User: The target is a DUF4303 domain-containing protein from Gimesia, possibly just one domain of it. Where does this 68-residue minibinder sit?
Target: MKEQHVIDYNSYYQRLLSGVRATWNDLRKSRPEESVYLFGLSTDSDTVVLSLFANTEEQFALENDSPEYPIEKWYVNEESELHRIGRAHMDDLEDEINRYVFEPESDDAFDDRKARLMQMFERVFVELDSEGLFGEGEMRHKVMLMLEIVDAGDEEWDSMIEVLKRINPPESVKEYLQLLEAMRESDD
Starting binder: MKLPRAVVERLYEKYSRAMERQRERFRRDLEEYRRTGDEELLRRAIRELRFFESRNGRPLRLLRRLLR

Folding the sequences together gives this model.
């Protein structure tokens, strides 16, 4: 008999979908007059963090120290209320993942768990977008959805850029991708 | 992209302060762990420190290169 929890991926996906949807709806209720341009999920290379985040044009304008040089547009300030949102919906899901972190895990089991979770994270955004949650037409173009691995190496970074392109219309990601091209310098 | 040096210095200072605030949160969590023995609190605090240091560190590394 195993002494450790095993993720029920079918149930987990449904709970994740519900939690992300609820987080967006709470954001829209709390900021009904603001223009959300960024909504995303940050995790790490071990996939043990579920950090939803967002930004609005209004919040960015208040916090941007250099409005002529909007390099910060795609990084939400840690002191912002939008830096980490939806904890009431996400913390149990994160805790469930973390039951595996303190147990021996073969490289194959780790790779399988990570692949399944990352696929689920992408599918959540695709499914919610198909429901029209993030708007339609021109309104959808104003929202960039993002899946981020904060400590990604070069290969993982390239993979996340491909995810970004898969979950968004080109119009939503154009400004961000242009910034990335202009900067080209990789993190160490 | 070409940024004036004064802008780069202001942004570097901003993200450096964010990094220091995250370390201070961890110190508070460590004190709470010492008082309570709450292993789950410690595990979460370590996880959050690593995550948010990585997240804040990305813009800092870019900005540091621009200052050299």
């Amino acid at each position: 008999m195993k002494e450790q929890h095993v993720i029920d991926y079918n149930s987990y996906y449904q709970r994740l979908l519900s939690g992300v949807r609820a987080t967006w709806n709470d954001l829209r209720k709390s900021r009904p007059e603001e223009s959300v341009y960024l909504f995303g999920l940050s995790t790490d290379s071990d996939t043990v963090v579920l950090s939803l985040f967002a930004n609005t044009e209004e919040q960015f304008a208040l916090e941007n120290d250099s409005p002529e040089y909007p390099i910060e547009k795609w990084y939400v300030n840690e002191e912002s209320e939008l830096h980490r949102i939806g904890r009431a919906h996400m913390d149990d899901l994160e805790d469930e993942i973390n039951r595996y972190v303190f147990e021996p895990e073969s490289d194959d089991a780790f790779d399988d768990r990570k692949a399944r979770l990352m696929q689920m994270f992408e599918r959540v955004f695709v499914e919610l977008d198909s429901e029209g949650l993030f708007g339609e037409g021109e309104m959808r173009h104003k929202v960039m959805l993002m899946l981020e691995i904060v400590d990604a190496g070069d290969e993982e970074w390239d993979s996340m850029i491909e995810v970004l392109k898969r979950i968004n219309p080109p119009e939503s990601v154009k400004e961000y991708l242009q910034l990335l091209e202009a900067m080209r310098e990789s993190d160490d | 992209m070409k940024l004036p040096r004064a802008v780069v210095e202001r942004l570097y200072e901003k993200y450096s302060r964010a990094m220091e605030r995250q370390r201070e949160r961890f110190r508070r969590d460590l004190e709470e762990y010492r008082r309570t023995g709450d292993e789950e609190l410690l595990r979460r605090a370590i996880r959050e420190l690593r995550f948010f240091e990585s997240r804040n560190g990305r813009p800092l590394r870019l900005l540091r290169r621009l200052l050299r």

Advisor: Its first helix lies along an acidic stretch of the target that includes D65, E72, E78 and E79. Its second covers target V49, Y75, H83 and V150. All structures and outcomes here are computed; none come from measurements.

User: Classify the design with binder substitutions R44E and R55L as affinity-enhancing, affinity-reducing, or neutral.

Advisor: Strongly affinity-reducing, by prediction, with no reliable placement on the target. Binder R44 forms a salt bridge with target D95, while R55 pairs with target E148 and hydrogen-bonds to the H83 backbone. Neither replacement can do likewise, so either could be responsible.

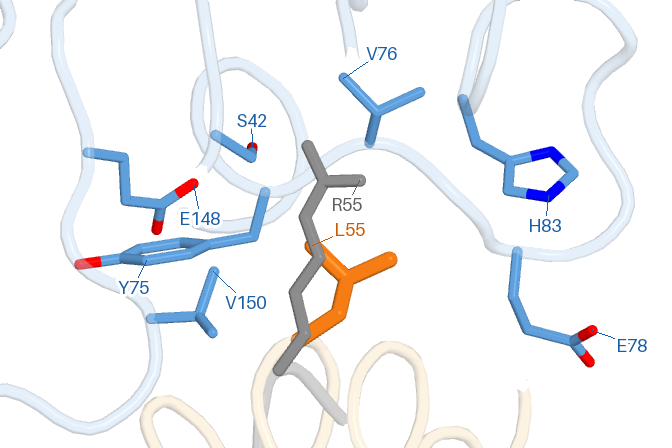
R55L near target H83, E148 and V150, with the old side chain gray, the new one orange and target residues blue. Here and below, any dashes link polar atoms that lie close in one sampled model; some don't hold up in repeat predictions, and the text doesn't count them.

User: In which direction do A18G and P59D push binding?

Advisor: Downward, in the prediction, and the pose becomes uncertain. Binder A18 rests against target E78, and P59 against target Y75. Glycine may loosen the first helix, while aspartate brings charge to an aromatic contact; their effects cannot be separated.

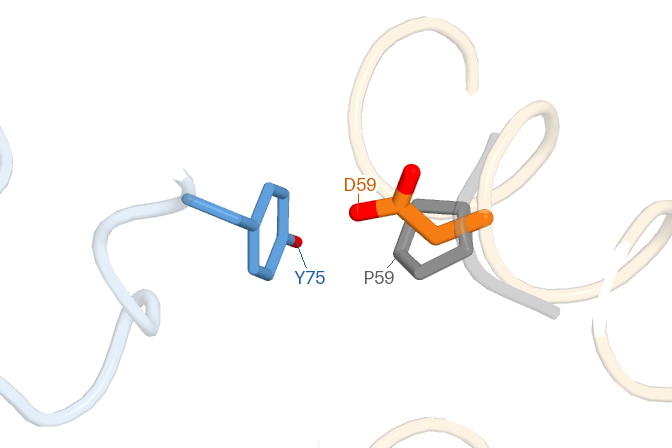
P59D beside target Y75.

User: State how S54A alters the interaction.

Advisor: The predicted interaction is enhanced, making this the running best. Serine touches target V150; alanine keeps that contact and adds D151. A small, nonpolar, helix-favoring side chain plausibly suits this spot better than a hydroxyl.

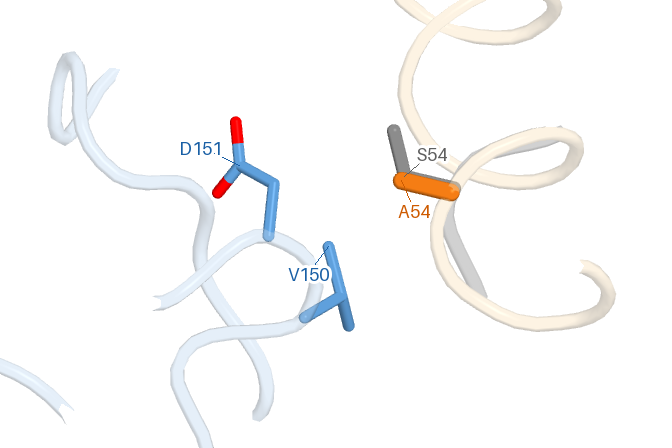
S54A beside target V150 and D151.

User: Should the design with K2N and N56K be considered a downgrade from the running best?

Advisor: Yes, a predicted downgrade. Binder N2 gains a backbone hydrogen bond to target Y69, and K56 replaces asparagine's hydrogen bond to target E78 with a salt bridge. Binder Q22 loses its bond to E78, but the contacts do not clearly explain the decline.

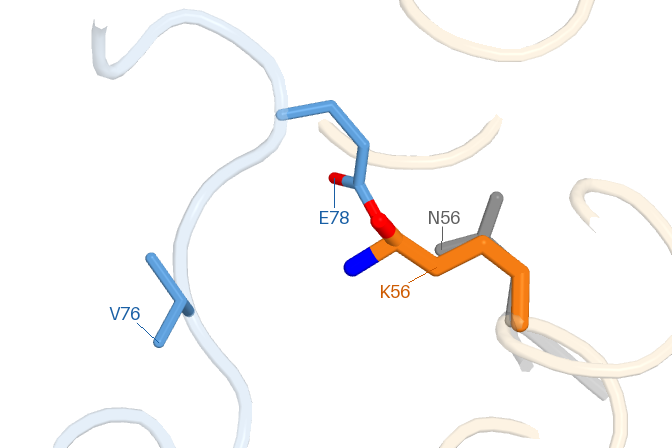
N56K near target V76 and E78.

User: Is R55K deleterious to binding?

Advisor: No, it is predicted to be neutral, so arginine stays. Lysine retains the salt bridge to target E148 and the contact with V150, while hydrogen-bonding to S42 instead of the H83 backbone. Either long, positive side chain seems acceptable.

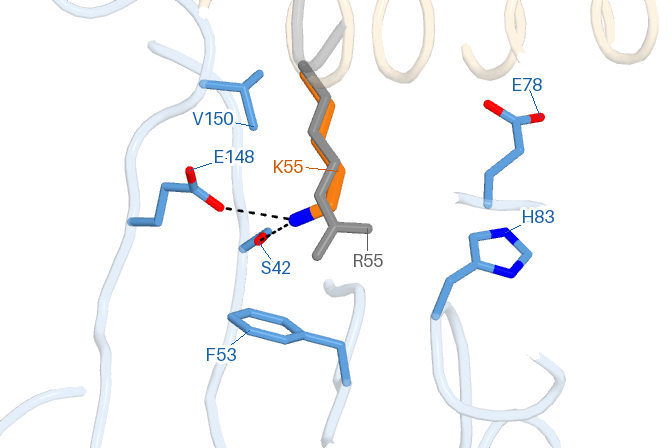
R55K among target S42, H83, E148 and V150.

User: Is the binder worse after K14L and F51L?

Advisor: Yes, it is expected to bind far worse, and no dependable complex emerges. Binder K14 forms salt bridges with target D65 and E72, and F51 nestles among target S42, T43, V49, S51 and V150. A charge and a ring disappear together, leaving the cause open.

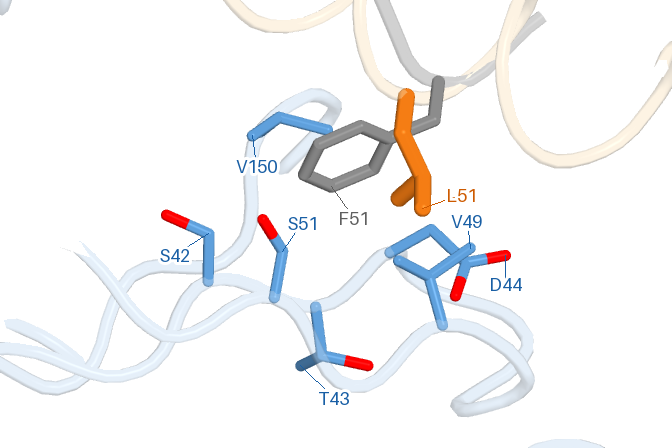
F51L laid onto the earlier design's pose, near target S42, V49 and V150.

User: How would you classify K14A alone?

Advisor: As strongly affinity-reducing in the model, without a settled pose. Alanine can neither pair with target D65 and E72 nor reach the E63 backbone, where lysine donates a hydrogen bond. This suggests that lysine anchors the first helix.

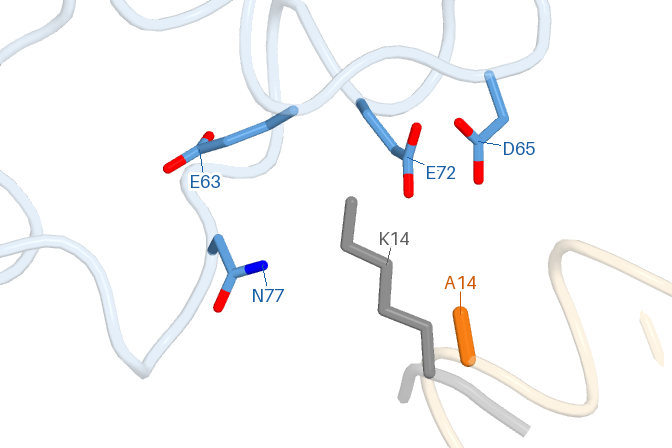
K14A near target E63, D65 and E72.

User: Which way does F51S push binding?

Advisor: Sharply downward, by prediction, with the binder's position unresolved. Serine is probably too small and polar to fill the ring's place between target V49 and V150.

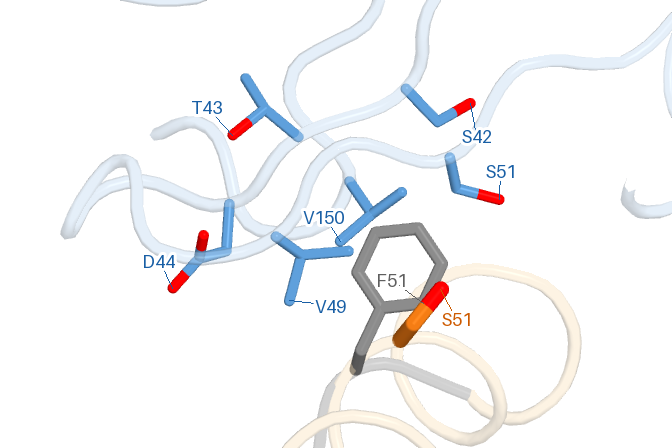
F51S laid onto the earlier design's pose, near target V49, S51 and V150.

User: How do F52L and R58E alter the interaction?

Advisor: The modelled interaction is greatly diminished, leaving no trustworthy pose. In the running best, binder F52 touches target E78 and R58 lies against target W157. Glutamate is shorter and adds negative charge near an acidic target, a plausible cost, though F52L may contribute.

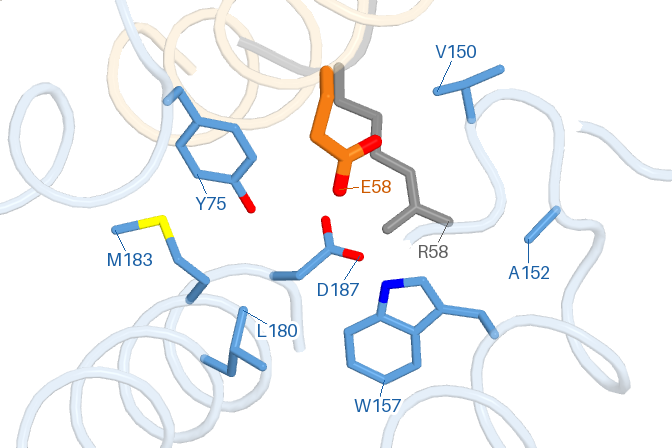
R58E near target V150, A152 and W157.

User: Does F51H count as a downgrade?

Advisor: Yes, a large predicted downgrade, with no convincing placement. Histidine keeps a ring, but a smaller, more polar one, which probably covers target V49 and V150 less well than phenylalanine.

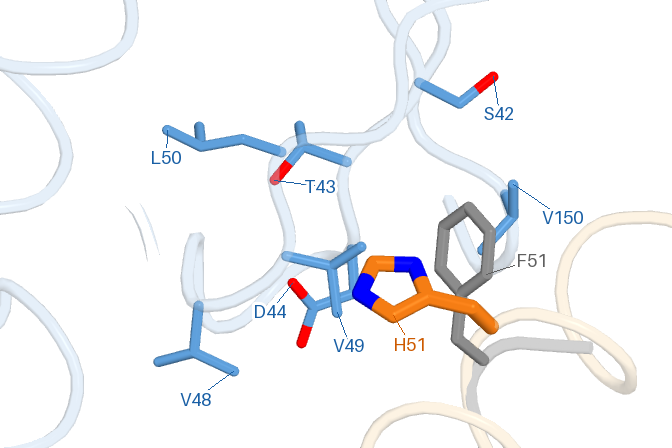
F51H laid onto the earlier design's pose, near target S42, V49 and V150.

User: Are F51Y and P59M deleterious?

Advisor: No, the pair is predicted to be advantageous and enters the running best. Tyrosine still contacts target V49 and V150, and adds hydrogen bonds to target S42 and S51. Methionine keeps proline's contact with target Y75 and may make a more regular helix. Either or both could supply the gain.

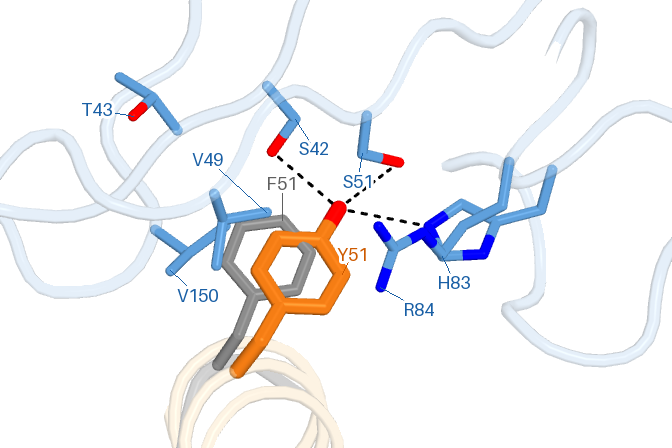
F51Y among target S42, V49, S51 and V150.

User: Does the binder fare worse with A18L and R55L?

Advisor: Yes, its predicted binding is far worse, and it cannot be placed reliably. Binder A18 only grazes target E79, whereas R55 pairs with target E148, bonds to the V76 backbone and lies against Y75, H83 and V150. Both designs containing R55L fare badly, casting suspicion on that substitution.

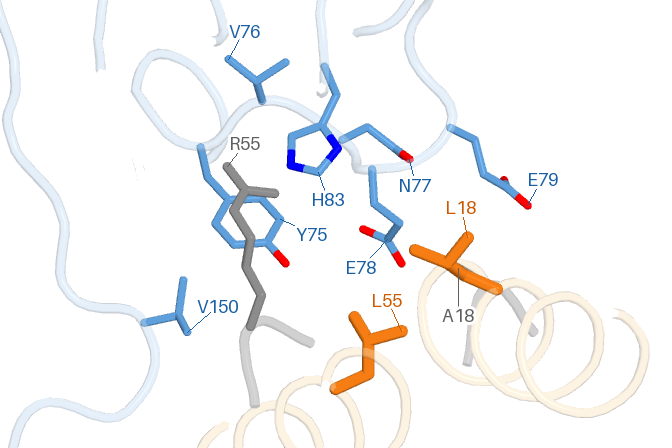
R55L and A18L laid onto the earlier design's pose, near target Y75, E79, H83 and V150.

User: Classify the design with Y51R and R58K.

Advisor: Affinity-reducing, as computed. Binder R51 gains a salt bridge to target E94, but loses contact with S42 and V150 and approaches the like-charged R84. Binder K58 bonds to the target's V150 backbone instead of I149's and loses W157. Both give up packing, which may outweigh the new charge pair.

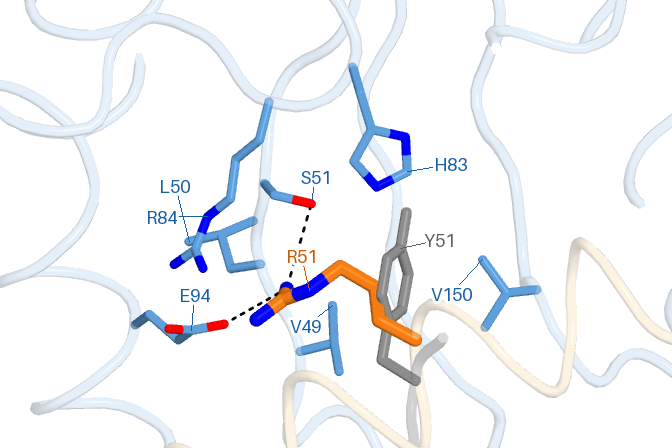
Y51R among target V49, S51, R84 and E94.

User: Where do Y15F and R58V push binding?

Advisor: Steeply downward, in the prediction. Binder F15 still touches target Y75 but lacks the hydroxyl that bonds to E72. Binder V58 merely brushes target V150 and D151, losing W157 and the backbone bond to I149. Both helices lose contacts, so neither substitution can be singled out.

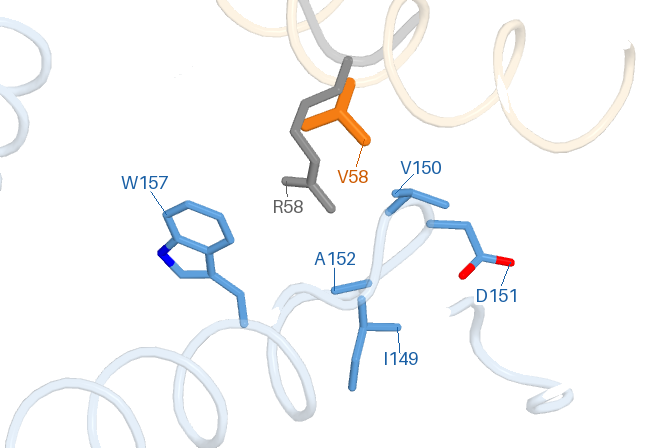
R58V near target I149, V150, D151 and W157.

User: State how M1L and F52Q alter the interaction.

Advisor: The computed interaction is enhanced, and both carry forward. Binder residue 1 moves from target P70 and L179 to A182 and M183. Glutamine trades phenylalanine's packing against target E78, H83 and R84 for a hydrogen bond to H83, perhaps suiting these polar neighbors better. Credit remains shared, and the gain comes despite binder R55 losing its salt bridge to target E148.

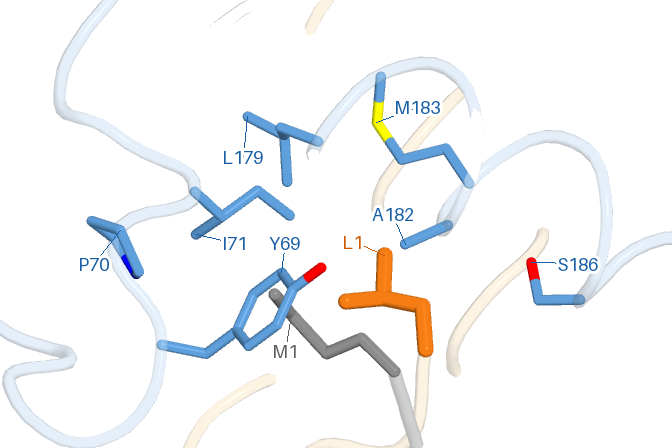
M1L near target P70, L179, A182 and M183.

User: Should N56L be considered a downgrade?

Advisor: No, a predicted upgrade, and the new running best. Asparagine's hydrogen bonding to target Y75 disappears, and leucine only skims Y75 and E78. The benefit may be indirect: leucine favors helices, and neighboring binder residues A54 and R55 gain contacts with target D151 and H83, respectively.

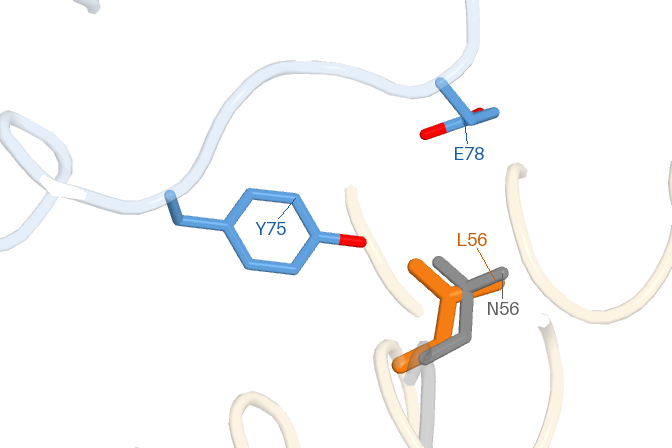
N56L beside target Y75 and E78.

User: Is A18L alone deleterious?

Advisor: No, it is neutral in the model, so alanine stays. Leucine reaches target N77 and E79, where alanine only grazes E78, while salt bridges elsewhere come and go. This tolerance further implicates R55L in the earlier pairing, although the surrounding sequence now differs.

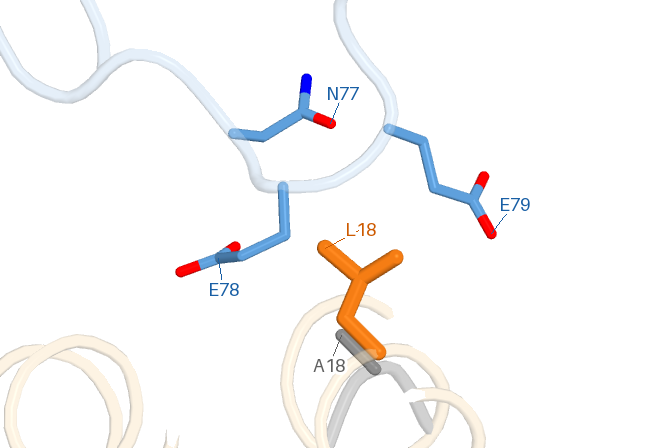
A18L near target N77, E78 and E79.

User: Is the binder worse after R34E?

Advisor: No, it is expected to bind about the same, and arginine is retained. Neither side chain makes lasting contact with the target, which probably explains why reversing the charge matters so little.

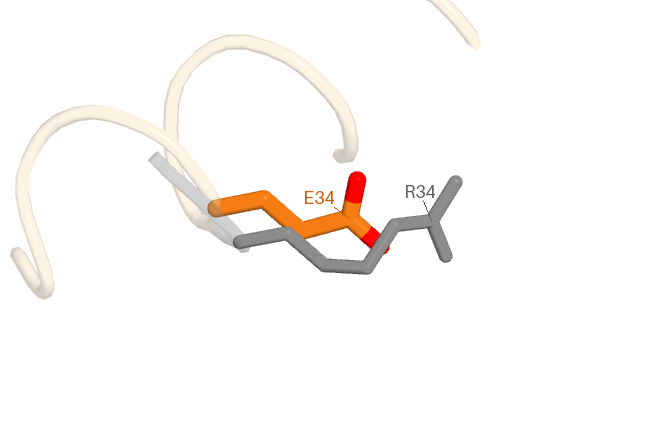
R34E, with no target residue close enough to be drawn.

User: Which design is best overall?

Advisor: The one carrying M1L, F51Y, F52Q, S54A, N56L and P59M. It is predicted to bind far better than the start, with a confidently modelled interface.
Final binder: LKLPRAVVERLYEKYSRAMERQRERFRRDLEEYRRTGDEELLRRAIRELRYQEARLGRMLRLLRRLLR

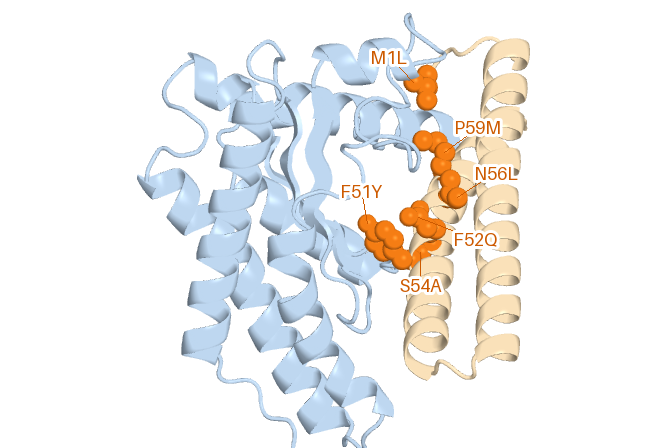
The final complex, with the target pale blue, the binder pale orange and side chains that differ from the start as orange spheres.

User: What does this target want from a binder?

Advisor: The predictions favor lysine at binder position 14, facing target D65 and E72, and a large aromatic at 51, between target V49 and V150. Tyrosine there can also bond to target S42. Position 55 appears to need a long, positive hydrogen-bond donor, either arginine or lysine. Binder Y15, against target E72 and Y75, and R58, against target W157, look worth keeping, though neither is changed alone.

Around that core, the predictions favor alanine at binder position 54 and leucine at 56. Leucine at 1, glutamine at 52 and methionine at 59 have support only from paired substitutions.

They argue against alanine at 14, serine or histidine at 51, and probably leucine at 55. They also discourage counting on a new salt bridge to improve binding, even against this acidic target.